Client: Which surface of the target does this binder cover?

Consultant: The target is the bacterial 3-deoxy-D-manno-octulosonate 8-phosphate phosphatase KdsC. The 81-residue minibinder lies along an exposed strand and covers the loop that follows it, plus parts of the neighboring helices. All the structures and effects on binding described here come from computation, not from experiment.

Client: Here is the target sequence: MQDRTEKAKKIKVLILDVDGVLTDGKLYFDQQGKEYKSFNVRDGLGIKLLQKSGIKVAIISGRGSKPVALRMEMLGIDLVYLEQLDKGVALQDILLQTGCALEQVAYVGDDLIDLPVLTRVGLAIAVQDANEQILPYVDWQTRQVGGLGAVREVCDFILQAQDKLMALVESYKTS

And here is the starting design: RNIVIPLYRSPDGNTVILMRRNAESGTYTESIFERGTLAKATVYTKAEARPIVDAYQREKRANGELDMPPEEEREDLDYFF

Structure prediction before any mutation:
Amino acid sequence: MQDRTEKAKKIKVLILDVDGVLTDGKLYFDQQGKEYKSFNVRDGLGIKLLQKSGIKVAIISGRGSKPVALRMEMLGIDLVYLEQLDKGVALQDILLQTGCALEQVAYVGDDLIDLPVLTRVGLAIAVQDANEQILPYVDWQTRQVGGLGAVREVCDFILQAQDKLMALVESYKTS
Amino acid sequence: RNIVIPLYRSPDGNTVILMRRNAESGTYTESIFERGTLAKATVYTKAEARPIVDAYQREKRANGELDMPPEEEREDLDYFF
């Protein structure tokens, strides 16, 4: 518990899975096979607050679709890695692009495909409903479920660990 | 937005090729990594990048790596181009 706080103080980049982390993990299609996705607005604000505080946000997804690309554009996320069957490759490029050390990276995942990243980053996080086989490799499991506030919980924790959360909260009172 | 997708990964993982969409310039950068180090980067126009990316999607589908209906191939790529 104190260990996760000390790790969170060092974070400069938060990397997120999409399906099962920013979403509930369900696939939605219409009759023409067009995919839809449902995102949580509370997660969106958490991501915006992290970015305002100077922490970069990146996306690594094994899939790609227009709803994902659109959502990341809405959130101002420029480090977006889609169709990544080997997520370790995407992590490697993120380190190059950001100049960060692994100790400065946090990752939130939910399943076995996330292990190449979870086993290397400074702060490894699983959502509440993650596949139990990844749990031995994470520093922390959220109380909230993927797509239902797990990412917001992570954002708030990092901001709190870095002593940035209360100032952001107070800034909303004076609007 | 700068979206990155993979084009190739060697069986031993030592050679990796990524394609990045450069939103500001409208160009596409193919980056070849050898053993985790950037070995080469080539900038393409949209017209030059499309057949390269389309070939990747055909190979990925042939290997059973896409969890989507066949017609989703075009919609998956629309977000990249």

What does I3W+Y79V do?

Consultant: Ile3, in the binder's first strand, rests against target Val80 and Leu82. Tyr79, in its second helix, covers target Gly64, Ser65, Lys66, Ala69 and Leu82 and hydrogen-bonds to Glu83. With both replacements, the modelled interaction gets weaker, so the start remains the working design. The variant has no reliable pose. Tryptophan may be too bulky or valine too small, but the effects cannot be separated.

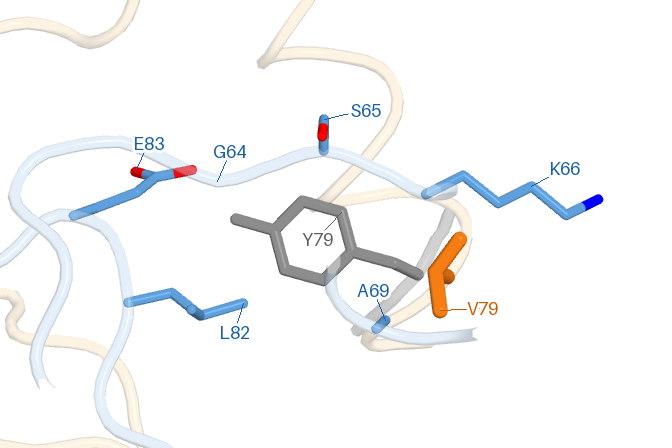
Y79V laid onto the earlier pose, with the old side chain gray, the new one orange and target residues, including Lys66, Ala69 and Glu83, blue. These views use one predicted model apiece and draw its polar contacts as dashes; the text follows the consensus of the predictions, so the two can differ.

Client: What about E65I+E72P?

Consultant: Binder Glu65, in a loop, touches target Leu85, while Glu72 in the second helix has no consistent partner. Computed binding stays about level, and neither replacement is kept. Isoleucine still meets Leu85 and proline finds no lasting contact, so extra hydrophobicity at 65 seems to offer little.

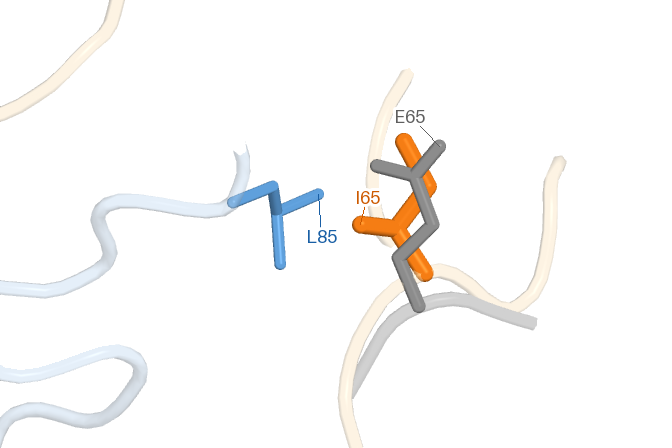
E65I beside target Leu85.

Client: And I3R+L18S?

Consultant: Binder Ile3 sits on target Val80 and Leu82, and Leu18, in the second strand, on target Val89 and Asp93. This variant is less likely to bind, by the model, and is set aside. Its placement is too uncertain to read contacts from. Putting polar groups against largely nonpolar patches is a plausible cost, though either replacement could be responsible.

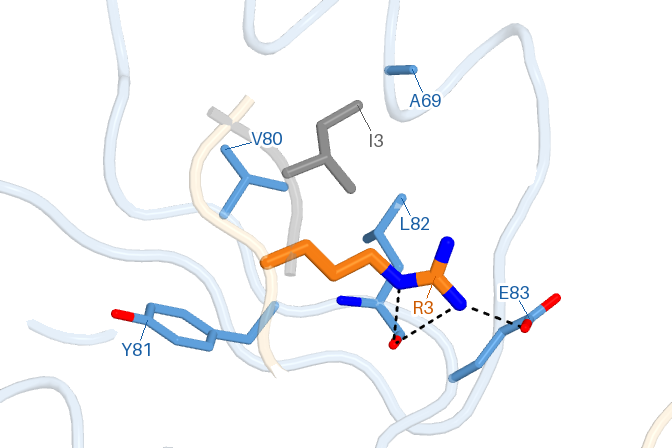
I3R with target Ala69 and Val80 through Glu83.

Client: How does P6Q fare?

Consultant: Pro6, in the binder's first strand, lies against target Glu83 and Gln84. Computed binding goes up sharply, and this becomes the working design. Gln6 hydrogen-bonds to target Gln84 and the backbone of Asp86 while touching Leu85. Elsewhere, binder Phe33 reaches target Val89, and binder Asp67 forms a salt bridge with target Arg63. Glutamine probably suits this loop because it offers hydrogen-bond donors, which proline lacks entirely.

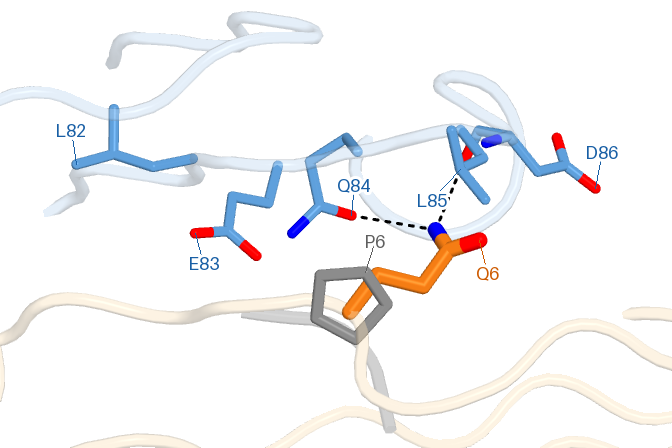
P6Q alongside target Leu82 through Asp86.

Client: What happens with D76L?

Consultant: Asp76, in the binder's second helix, makes no stable contact with the target. The modelled interaction gets much stronger, so the replacement joins P6Q in the working design. Leu76 settles against target Gly64, Ser65 and Leu82, where a nonpolar side chain is presumably easier to bury than a charge. The binder's first strand also adjusts: Asn2 and Gln6 gain backbone hydrogen bonds to target Asp78 and Leu82, respectively, while Ile3 leaves target Val80 and Ile5 shifts from Leu82 to Glu83.

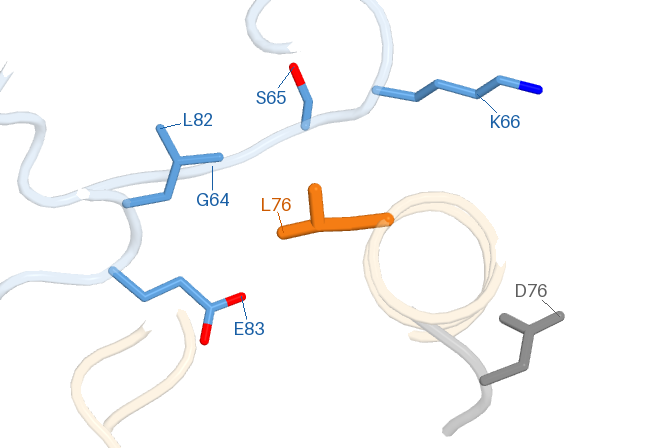
D76L near target Gly64, Ser65 and Leu82, with the old binder laid onto the new pose.

Client: And L76V at that same position?

Consultant: This shortens the leucine that spans target Gly64, Ser65 and Leu82. Predicted binding hardly moves, and leucine stays. Valine keeps Gly64 and Ser65 but misses Leu82, while nearby binder residues pick up contacts with target Gly33, Lys34 and Ser65. Either aliphatic side chain appears adequate here.

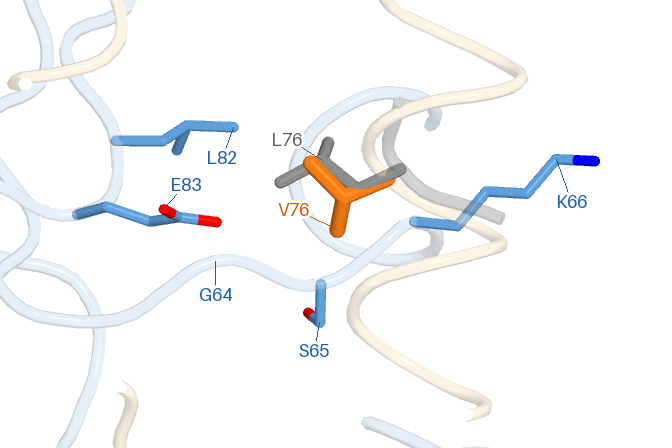
L76V with target Gly64, Ser65 and Leu82.

Client: What does D67N do?

Consultant: Binder Asp67, in a loop, holds target Arg63 through a salt bridge and a backbone hydrogen bond. By the model, the variant is about as likely to bind, and it is not adopted. Asn67 has no persistent contact, and binder Met68 leaves target Glu83. The salt bridge apparently adds little, perhaps because water competes for both charges.

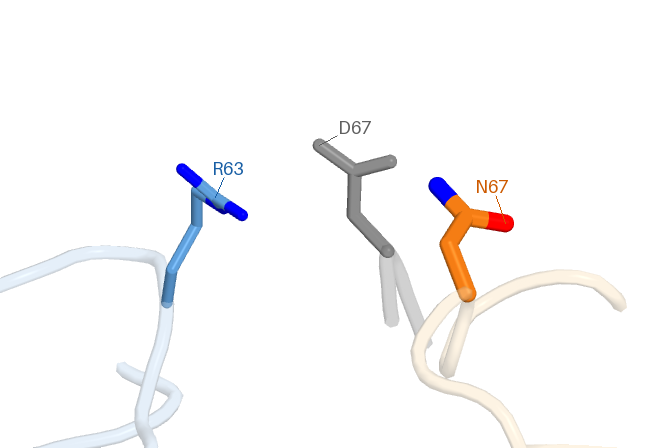
D67N next to target Arg63.

Client: How about E72Q+Y79I?

Consultant: Both are in the binder's second helix. In the working design, Glu72 forms a salt bridge with target Lys34 and a hydrogen bond to the Glu35 backbone. Tyr79 lies on target Lys66, Ala69 and Leu70 and hydrogen-bonds to target Glu73. The modelled interaction is essentially unchanged, so the working design stands. Gln72 only grazes the target, Ile79 retains Lys66 and Ala69, and binder Arg20 gains a salt bridge to target Asp93. This suggests that neither the charge at 72 nor the ring at 79 is essential.

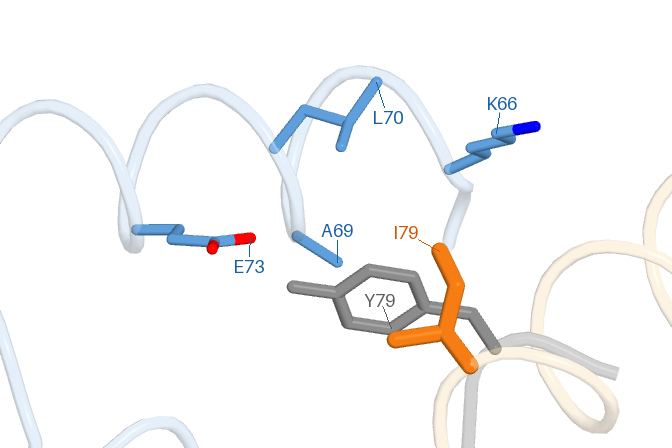
Y79I facing target Lys66, Ala69, Leu70 and Glu73.

Client: What comes of F33L+Y79F?

Consultant: Phe33, in the binder's third strand, covers Val89, Gln92, Asp93 and Leu96 on one target helix, while Tyr79 meets the other helix as just described. Computed binding goes down steeply, and the pair is dropped. Leu33 merely brushes Val89, and binder Leu18 loses that residue too. Phe79 keeps the tyrosine's packing without its hydrogen bond. Since position 79 tolerates isoleucine in the previous variant, losing the broad ring at 33 is the likelier cause, though no variant isolates it.

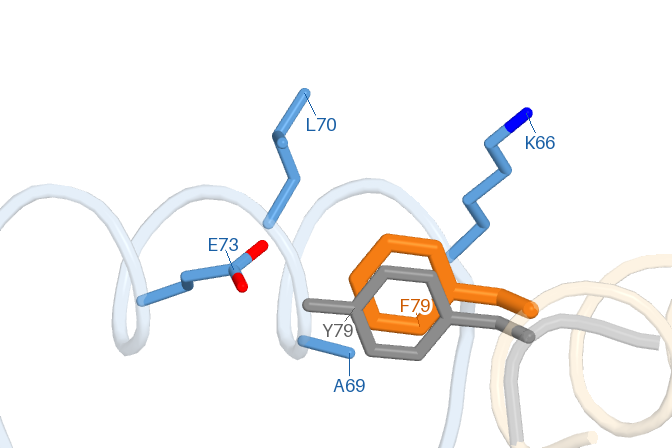
Y79F with target Lys66, Ala69, Leu70 and Glu73.

Client: And M68N?

Consultant: Met68, in a binder loop, touches target Gly64 and Glu83. There is no real change in computed binding, and methionine is retained. Asparagine only skims those residues, and a few contacts elsewhere lapse, including binder Leu76 with target Leu82. The methionine's packing therefore looks dispensable.

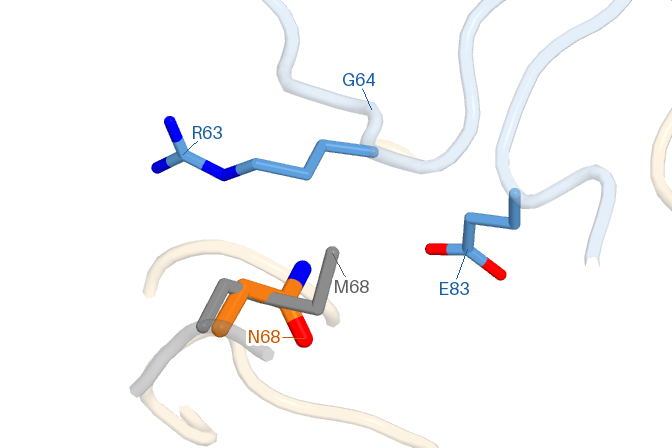
M68N near target Arg63, Gly64 and Glu83.

Client: What is the effect of K60E?

Consultant: Lys60, in the binder's first helix, forms a salt bridge with target Glu83. Reversing the charge makes the modelled interaction weaker, so lysine stays. Glu60 finds no steady partner, and binder Val4 and Gln6 lose their hydrogen bonds to target Gln84. An acid near Glu83 is probably repelled, which may unsettle the hold on the whole loop.

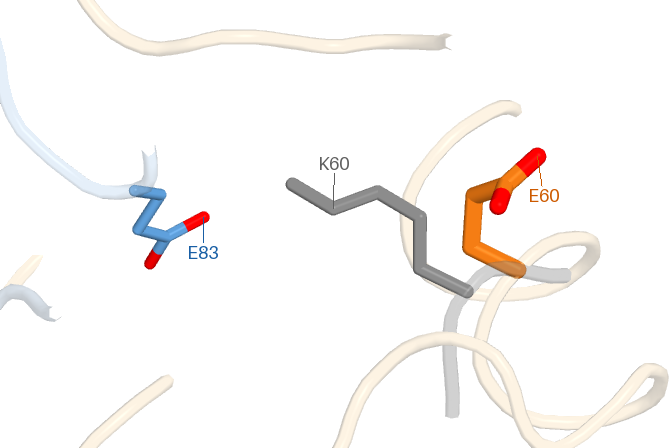
K60E opposite target Glu83.

Client: What about R1K?

Consultant: Arg1, at the binder's N-terminus, touches target Glu73, hydrogen-bonds to its backbone and that of Ile77, and forms a salt bridge with Asp78. Predicted binding is much the same, and the replacement is not carried forward. Lysine simply leans on Asp78, implying that arginine's polar contacts bring little net benefit.

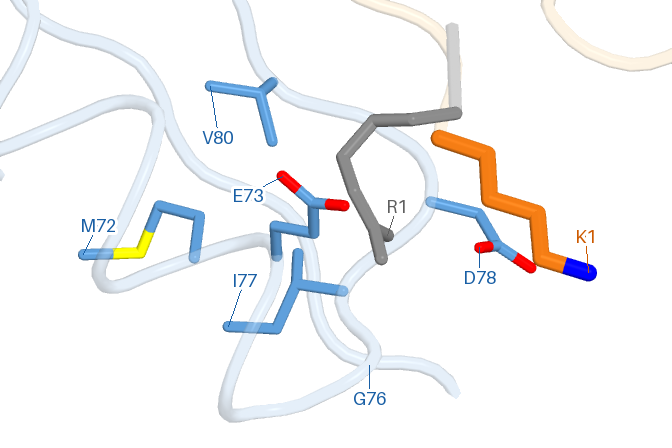
R1K among target Glu73, Ile77 and Asp78.

Client: And R1M+V4T?

Consultant: Along with that arginine, this changes Val4 in the binder's first strand, which touches target Tyr81 and uses its backbone to hydrogen-bond with Val80, Leu82 and Gln84. Computed binding goes up, and both replacements enter the working design. Met1 nestles among target Ala69, Met72, Glu73, Asp78 and Val80, while Thr4 repeats valine's contacts. Binder Arg20 gains a salt bridge to target Asp93, and Gln6 loses its backbone bond to target Leu82. Methionine's fit in a partly nonpolar patch is a plausible explanation, but threonine may contribute.

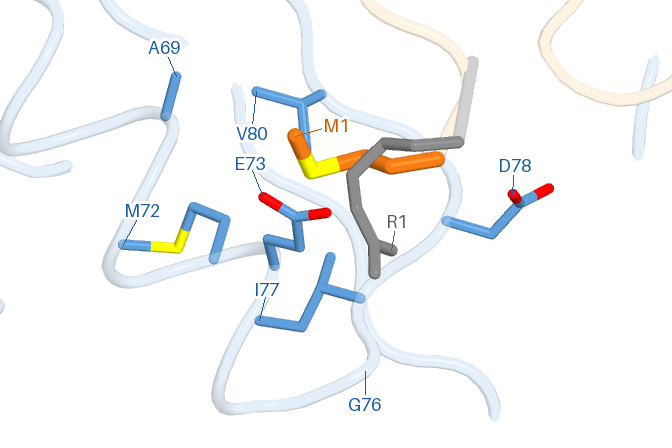
R1M among target Ala69, Met72, Glu73, Asp78 and Val80.

Client: How does E72K fare?

Consultant: Binder Glu72 now touches target Lys34 and Glu35, bonding to the latter's backbone while sitting near its negative charge. The modelled interaction holds roughly steady, so glutamate remains. Lys72 also bonds to that backbone, while binder Asp67 and Met68 lose some contacts. With opposite target charges side by side, neither sign may have an advantage.

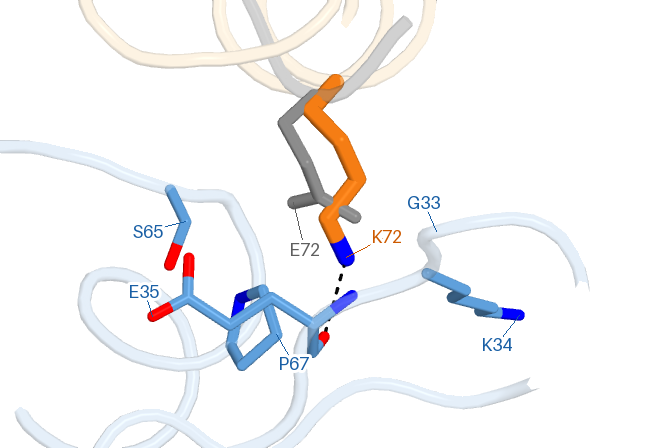
E72K beside target Gly33, Lys34 and Glu35.

Client: What does Q6E+L76R do?

Consultant: Binder Gln6 lies along target Gln84 through Asp86, hydrogen-bonding at both ends, and Leu76 covers target Gly64, Ser65 and Leu82. The variant is far less likely to bind, by the model, and is not kept. Glu6 bonds to the backbone of Leu85 and Asp86 but no longer to Gln84. Arg76 trades the leucine's packing for a salt bridge with target Glu83, which loses its links to binder Gln57 and Lys60. Arginine may displace those partners, and glutamate may sit poorly near Asp86, but their shares are unknown.

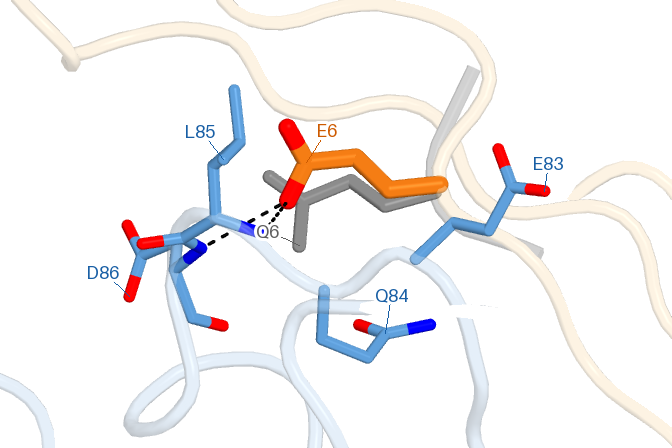
Q6E along target Glu83 through Asp86.

Client: Which design comes out best overall?

Consultant: The one carrying R1M+V4T+P6Q+D76L, whose predicted binding is far stronger than the starting design's. Its sequence is: MNITIQLYRSPDGNTVILMRRNAESGTYTESIFERGTLAKATVYTKAEARPIVDAYQREKRANGELDMPPEEERELLDYFF

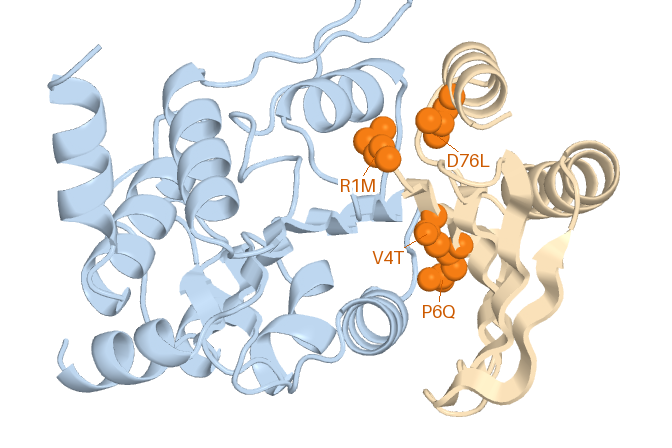
The whole final complex, with the target pale blue, the binder pale orange and side chains that differ from the start as orange spheres.

Client: So what does this target want from a binder?

Consultant: The predictions favor a first strand that pairs its backbone with target Asp78, Val80 and Leu82. The clearest side-chain preferences are glutamine at binder position 6, hydrogen-bonding to the target loop, and an aliphatic residue at 76, against target Gly64 and Ser65. Lysine at 60 suits target Glu83. Paired replacements give less direct support for methionine at 1 with threonine at 4, and for an aromatic ring at 33. Binder positions 65, 67, 68 and 72 look permissive, and 79 accepts isoleucine.

The predictions argue against proline at 6 and an acid at 60 or 76. With less certainty about individual causes, they also disfavor glutamate at 6, arginine at 76, a bulky or charged residue at 3, and smaller side chains at 18 or 33, where the binder's sheet meets the helix carrying target Val89.